A surface built largely from β-strands, with glycines, hydrophobic side chains and charged groups side by side, poses a mixed chemical problem: a binder must fit it closely while making up for the water it strips from polar atoms. Here that surface belongs to a protein annotated as RNA polymerase subunit sigma-54, from the Bacteroidota/Chlorobiota group, and the binder is a nanobody.

Target sequence, possibly a single domain: MSRLRLLVFLLVSLLWLQEAPAQPAGRTLGVGGQVGAPAGVTFKLYRPGTSPLPGYRPDALSVLASWDLGDAFHLHAHLVRERPIPDSPLNYYLGPGAVLGIEGDGLGLGVGGLFGVNFFRERFEVFLELAPRLNLLPATRGHLDAGVGLRYYL

Starting nanobody: QVQLVESGGGSVQAGGSLRLSCAASGVTPSTIRMGWFRQAPGKQREFVAAISLEFGITYYADSVKGRFTITRDNAKNTMYLQMDSLKPEDTAVYYCNALRLSGFSSAEQYWGQGTQVTVSS

Folding the sequences together gives this model.
Amino acid sequence: MSRLRLLVFLLVSLLWLQEAPAQPAGRTLGVGGQVGAPAGVTFKLYRPGTSPLPGYRPDALSVLASWDLGDAFHLHAHLVRERPIPDSPLNYYLGPGAVLGIEGDGLGLGVGGLFGVNFFRERFEVFLELAPRLNLLPATRGHLDAGVGLRYYL
Amino acid sequence: QVQLVESGGGSVQAGGSLRLSCAASGVTPSTIRMGWFRQAPGKQREFVAAISLEFGITYYADSVKGRFTITRDNAKNTMYLQMDSLKPEDTAVYYCNALRLSGFSSAEQYWGQGTQVTVSS
Repeated sequence: MSRLRLLVFLLVSLLWLQEAPAQPAGRTLGVGGQVGAPAGVTFKLYRPGTSPLPGYRPDALSVLASWDLGDAFHLHAHLVRERPIPDSPLNYYLGPGAVLGIEGDGLGLGVGGLFGVNFFRERFEVFLELAPRLNLLPATRGHLDAGVGLRYYL
Repeated sequence: QVQLVESGGGSVQAGGSLRLSCAASGVTPSTIRMGWFRQAPGKQREFVAAISLEFGITYYADSVKGRFTITRDNAKNTMYLQMDSLKPEDTAVYYCNALRLSGFSSAEQYWGQGTQVTVSS
């Protein structure tokens, strides 16, 4: 199965796992774009519940799919908890996650965290994110991702 | 701007080894790949090896696979190409290359001045 077909299958599967929790305007899935390092297409699914981390109850799954002009594809996924910032229209969110990189014949894997600040207005979310990580394969190396973007909630 | 300076070229007999260095300055987080290309007289510039800066994934042309090894020292912003079991057909000017993403979907390439490698039989 091609890498694109696998990605589409995974994204569609995530959509079918939706429950209807209380979220911005009752909508649970945001789709949008990010610019920065990296840039790409982002998805955020507000679904409180199960995680592979015992005792951790995330509020949302944040996904970023990134590719460059060459043949590199990176998939980022983080399970975040989101809280309002007191006396502010802003919220912050943070949580652990992983990055999978597919570059030509090679595969990269990293683990790390995501910290973000966002603002909601109607169906739109504007956000700023920082994501430190430790790349583990093929070699151990620290890396910092950062970006700004926009999501529209369906 | 990314600036690249090669060193380590020279002459060796077939079967010998050389190590090329590429010192990079002005490297930014948007610099995603560094590598080596070579150009023999009268021939087109061809890919030799590359390393991704994010994950350290390495790429090699079939003609050098198993003989050449690319590595990078992140602290010194220096990339190395260890060339073993050299053949006369490896004779060329070797260019250091860096690829930097700029803007939303644009990419820029930066090149060094080149270093001569000569392999005599």

All structures and binding changes described here are computational predictions, not experimental observations. Residues are numbered sequentially along each chain rather than by an antibody scheme, and CDR1, CDR2 and CDR3 are the nanobody's binding loops.

## Variant 1: Arg33Gly

Arg33Gly, in CDR1, makes predicted binding weaker than that of the starting design. The change removes a long, positive side chain and frees the backbone. Neither design has a reliable placement on the target, so contacts cannot explain the loss.

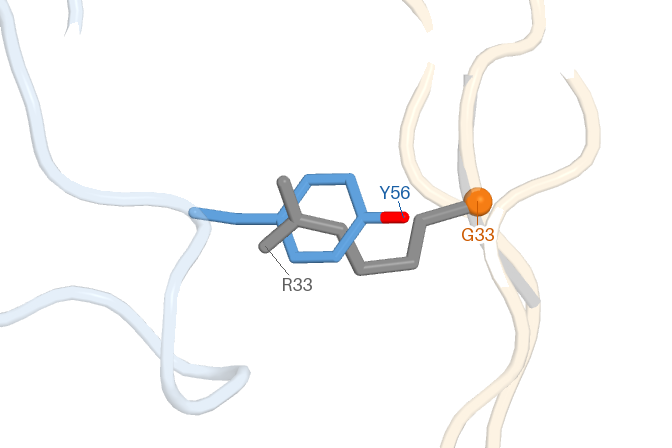
Arg33Gly with target Tyr56, the old binder laid onto the new pose; in close-ups the old side chain is gray, the new orange and target residues blue. Only one of the repeated predictions is pictured each time, with dashes for its possible hydrogen bonds; the text follows the consensus of the predictions, so the two can differ.

## Variant 2: Ser52Arg + Tyr59Arg

With Ser52Arg + Tyr59Arg in CDR2, predicted binding is about the same. Two added positive charges leave the binding geometry uncertain, and the starting design remains the best so far.

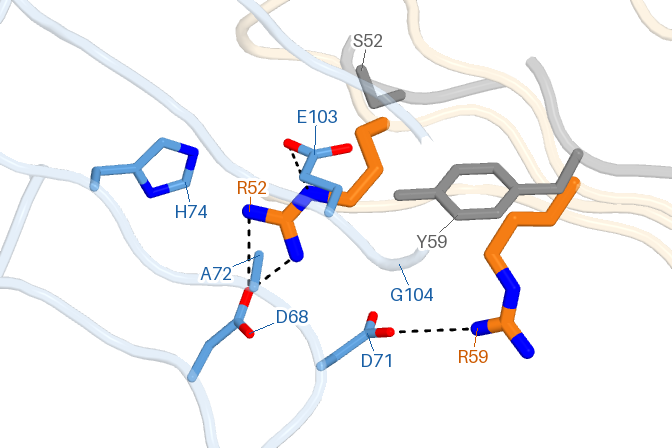
Ser52Arg + Tyr59Arg with target residues including Asp68, Asp71, His74 and Glu103.

## Variant 3: Phe55Tyr + Ile57Thr + Ser105Trp

Phe55Tyr + Ile57Thr + Ser105Trp is expected to be a weaker binder. It adds hydroxyl groups to CDR2 and a bulky ring to CDR3. There is still no dependable complex to interpret, and all three changes are dropped.

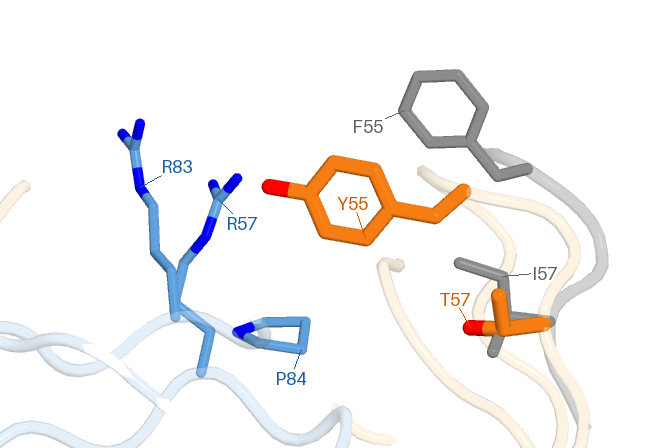
Phe55Tyr + Ile57Thr with target Arg57, Arg83 and Pro84, the old binder laid onto the new pose.

## Variant 4: Glu54Ala + Ile57Leu

Glu54Ala + Ile57Leu, both in CDR2, makes predicted binding far stronger. The nanobody now takes up a defined position. Its Ala54 hydrogen-bonds through the backbone to target Arg133 and Asn135, while its Leu57 rests against target Glu103, Gly106, Leu107 and Pro138.

Removing the glutamate may avoid burying a charge or repelling target Glu103. Leucine, which branches farther from the backbone than isoleucine, may also fit this surface better. Their contributions cannot be separated, and both pass into the new best design so far.

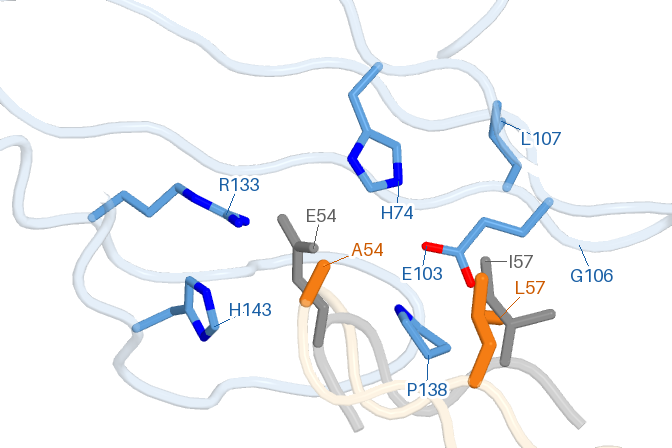
Glu54Ala + Ile57Leu with target residues including Glu103, Leu107, Arg133 and Pro138.

## Variant 5: Phe55His

After Phe55His in CDR2, predicted binding is far weaker. Binder Phe55 lies against target His74, Val99, Gly101, Gly108, Leu109, Arg133 and Asn135. Because glycines lack side chains, they probably leave a hollow for its ring.

With histidine, the nanobody sits differently: His55 touches target Phe120 and forms a backbone-to-backbone hydrogen bond with target Arg27. The smaller, more polar ring apparently cannot hold the earlier site, so phenylalanine stays.

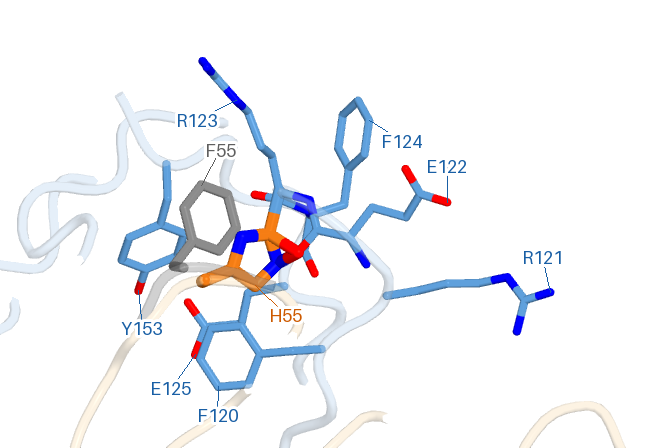
Phe55His with target residues including Phe120, Arg121 and Phe124, the old binder laid onto the new pose.

## Variant 6: Phe55Tyr + Gly56Arg + Phe104Met

Phe55Tyr + Gly56Arg + Phe104Met, spanning CDR2 and CDR3, is expected to be a much weaker binder. In the best design so far, Gly56 only grazes target Pro138 and Arg141, and Phe104 lies on target Gly40. The variant has no trustworthy placement. The tyrosine hydroxyl or the large arginine could crowd CDR2, but neither is tested alone.

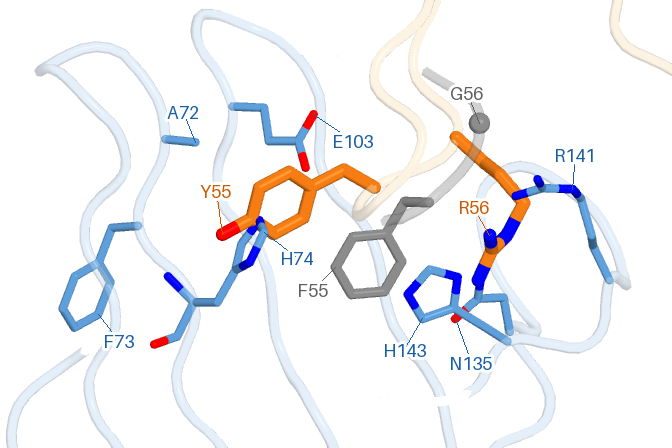
Phe55Tyr + Gly56Arg laid onto the earlier pose, with target residues including His74, Asn135 and Arg141.

## Variant 7: Phe55Tyr + Leu57Tyr

The CDR2 pair Phe55Tyr + Leu57Tyr makes predicted binding far weaker. Two nonpolar side chains that fit against the target become larger and gain hydroxyls, and the complex loses its definition. Tyr55 is shared with the previous variant, which makes it a suspect, although Tyr57 could also be too bulky.

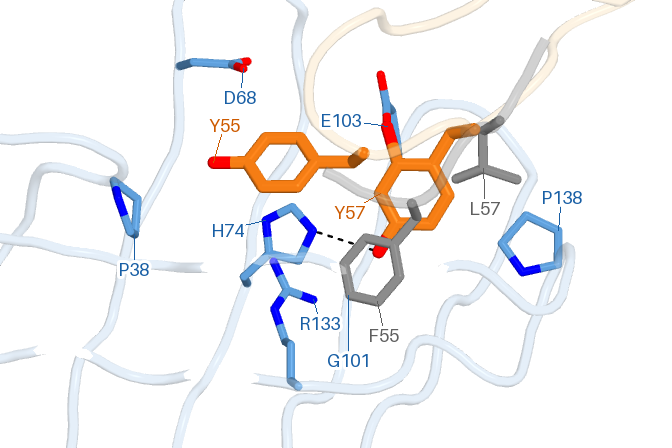
Phe55Tyr + Leu57Tyr with target residues including His74, Gly101, Glu103 and Pro138.

## Variant 8: Tyr59Ser

Tyr59Ser, in CDR2, gives weaker predicted binding. Binder Tyr59 hydrogen-bonds to both the backbone and the side chain of target Glu103, whereas serine makes no lasting contact. Both residues carry a hydroxyl, so the likely difference is reach: the ring carries that group out to its partner. Tyrosine is retained.

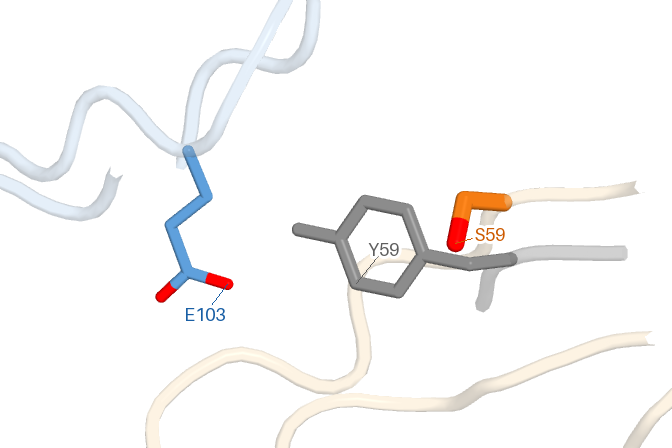
Tyr59Ser with target Glu103.

## Variant 9: Arg33Asn + Phe55Asp

Arg33Asn + Phe55Asp, in CDR1 and CDR2, is expected to be a far weaker binder, and it cannot be placed reliably. Binder Arg33 only brushes target Asp68 and Asp71 beforehand. Given the histidine result, Asp55 is the likelier cause, since it offers a short, strongly hydrated charge to a site that seems to prefer a nonpolar ring.

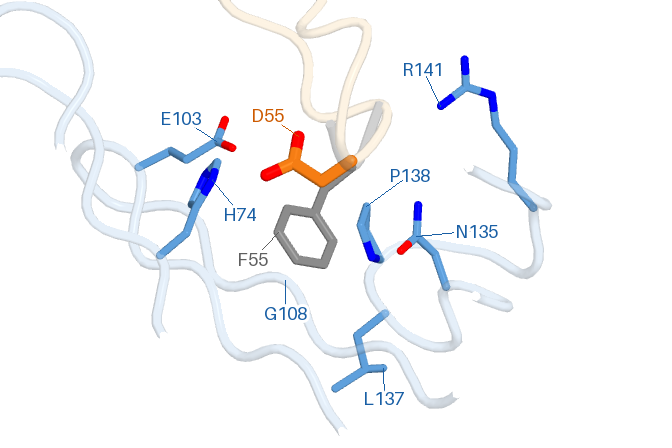
Phe55Asp laid onto the earlier pose, with target residues including His74, Glu103, Gly108 and Asn135.

## Variant 10: Ile32Arg + Phe55Gln

With Ile32Arg + Phe55Gln, in CDR1 and CDR2, predicted binding is much weaker. Binder Ile32 previously rests against target Asp68, but the variant finds no settled position. Flexible, polar glutamine is plausibly a poor substitute for the phenyl ring, though this pair alone cannot show which change is responsible.

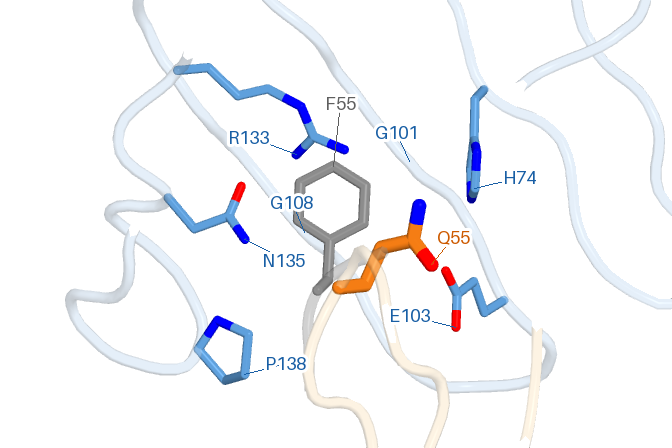
Phe55Gln laid onto the earlier pose, with target residues including His74, Gly101, Gly108 and Arg133.

## Variant 11: Ile32Gln

Ile32Gln, in CDR1, leaves predicted binding essentially unchanged. Isoleucine's contact with target Asp68 gives way to glancing contacts with target Asp68 and His74. The position evidently tolerates a polar side chain, but glutamine brings no clear gain and is not kept.

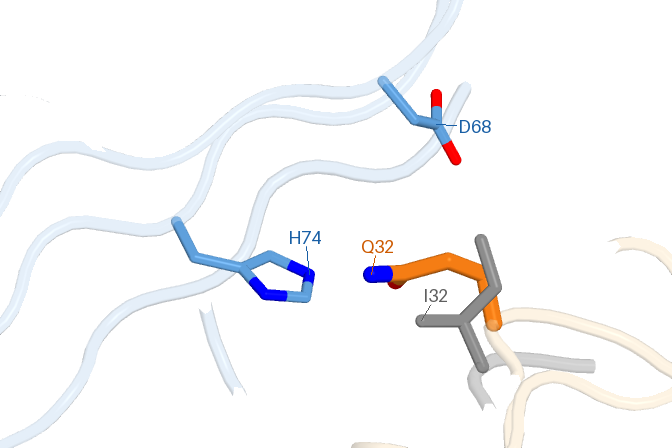
Ile32Gln with target Asp68 and His74.

## Variant 12: Pro29Asn

Pro29Asn, also in CDR1, is expected to bind about as well as the best design so far. Both residues lie against target Ala37, suggesting that this loop contact does not depend on proline's rigid ring. Proline stays.

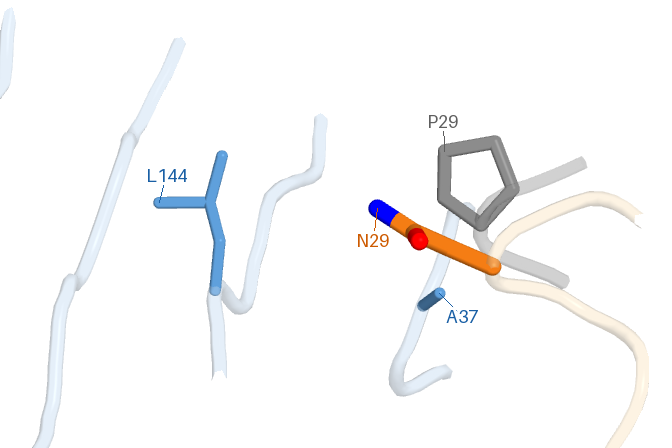
Pro29Asn with target Ala37 and Leu144.

## Variant 13: Phe104Asn

For Phe104Asn in CDR3, predicted binding hardly moves. The ring's contact with target Gly40 disappears, and asparagine finds no consistent partner. Binder Phe104 is retained, but it seems much less important than Phe55: touching the target does not make a residue essential.

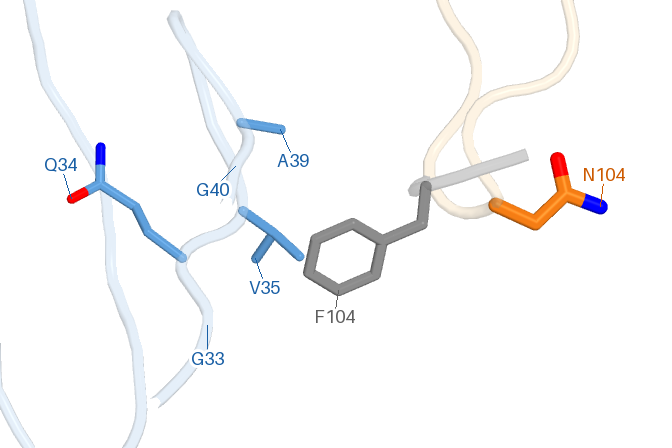
Phe104Asn with target residues including Gln34, Ala39 and Gly40.

## Variant 14: Leu57Gln + Phe104Leu

Leu57Gln + Phe104Leu, in CDR2 and CDR3, makes predicted binding far weaker and leaves no well-defined complex. Since binder position 104 tolerates asparagine, suspicion falls on Gln57. Its amide probably cannot replace leucine's nonpolar fit against target Leu107 and Pro138. Neither change is kept.

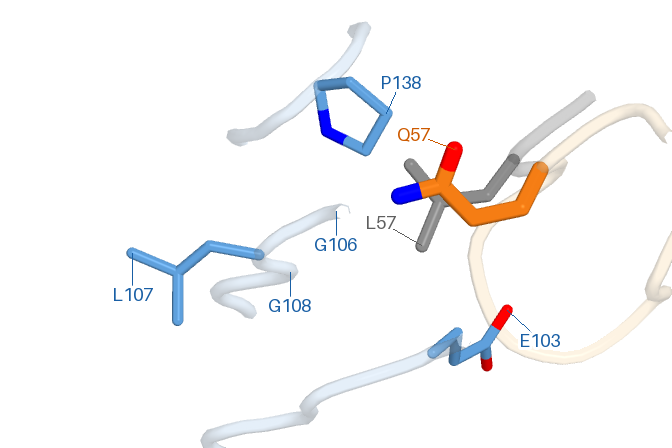
Leu57Gln with target Glu103, Gly106, Leu107, Gly108 and Pro138.

## Variant 15: Ile32Arg

Ile32Arg on its own, in CDR1, is expected to give a stronger binder. Where isoleucine simply touches target Asp68, arginine forms a salt bridge with it and also reaches target Ala37, Pro38 and Leu69. Binder Arg33 and Leu99 gain contacts with target Leu69 too.

Neutral glutamine brings no such benefit, so arginine's charge and length probably matter. The result also points to Phe55Gln as the damaging change in variant 10. Arg32 joins the best design so far.

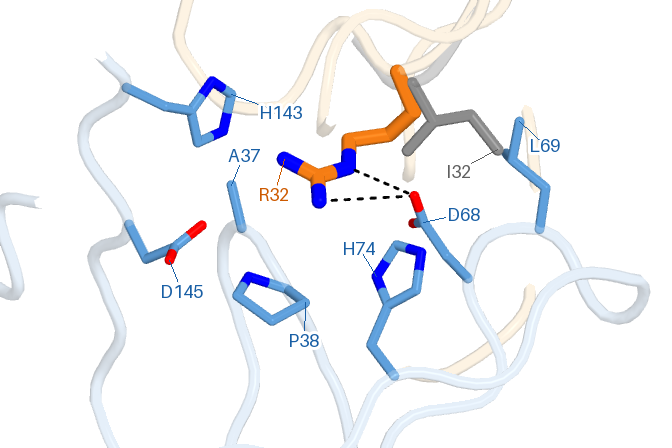
Ile32Arg with target residues including Ala37, Pro38, Asp68 and Leu69.

## Variant 16: Leu53Ile + Leu101Ser + Ser105Gly

With Leu53Ile + Leu101Ser + Ser105Gly, predicted binding is stronger, and all three changes are carried forward. In CDR3, Ser101 trades leucine's contact with target Leu69 for a hydrogen bond to target Asp68. Binder Gly105, replacing a serine with no regular partner, forms backbone-to-backbone hydrogen bonds with target Trp67 and Leu69. In CDR2, Ile53 only skims target His143, to which leucine makes a backbone hydrogen bond.

Binder Arg32 also gains hydrogen bonds to target Ser66 and His74 and a contact with target Ala72. In exchange, binder Arg32 and Arg33 leave target Leu69, and binder Tyr59 loses its bond to the side chain of target Glu103. Glycine's flexibility may let CDR3 align with the target strand, but no single change can be credited.

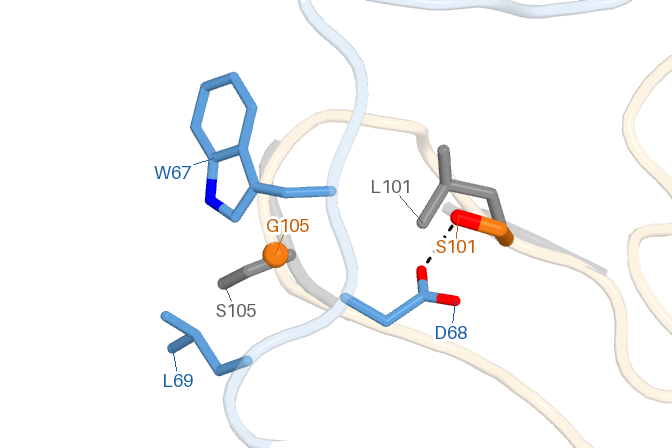
Leu101Ser + Ser105Gly with target Trp67, Asp68 and Leu69, the old binder laid onto the new pose.

## What the target wants from a binder

The best design overall is variant 16, which carries Ile32Arg + Leu53Ile + Glu54Ala + Ile57Leu + Leu101Ser + Ser105Gly. Its interface is modelled with confidence, and its predicted binding is far stronger than that of the start.

Final nanobody: QVQLVESGGGSVQAGGSLRLSCAASGVTPSTRRMGWFRQAPGKQREFVAAISIAFGLTYYADSVKGRFTITRDNAKNTMYLQMDSLKPEDTAVYYCNALRSSGFGSAEQYWGQGTQVTVSS

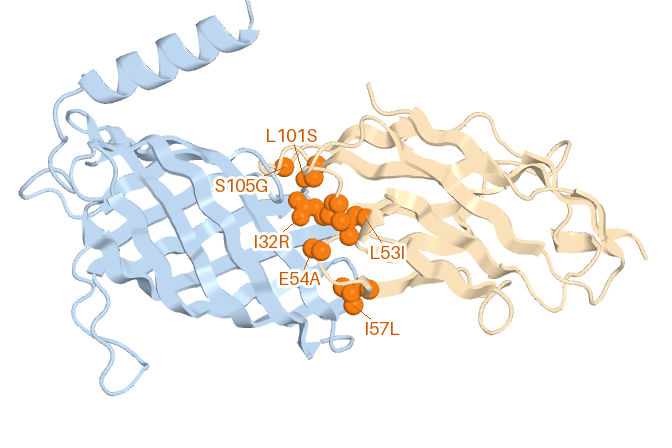
The whole final complex, with the target pale blue, the binder pale orange and side chains that differ from the start as orange spheres.

The predictions favor a nonpolar anchor in CDR2: phenylalanine at 55 over target Gly101 and Gly108, and leucine at 57 against target Leu107 and Pro138. Beside them, the binder has a small alanine at 54, whose backbone bonds to target Arg133 and Asn135, and a tyrosine at 59 long enough to reach the backbone of target Glu103.

Around this anchor, they favor partners for the target's acidic groups. Binder Arg32 forms a salt bridge with target Asp68, and binder Arg33 does so with target Asp71 and Glu103, while binder Ser52 and Ser101 add hydrogen bonds. In CDR3, Gly103 and Gly105 pair with the target backbone around Trp67, although the value of that pairing is not tested separately.

The predictions argue most strongly against polar or charged replacements at binder position 55, and also against shortening Tyr59. Polar or bulkier residues at 57 look unfavorable, though only in combined changes. Binder positions 29 and 104 appear more forgiving, each accepting asparagine with little predicted effect.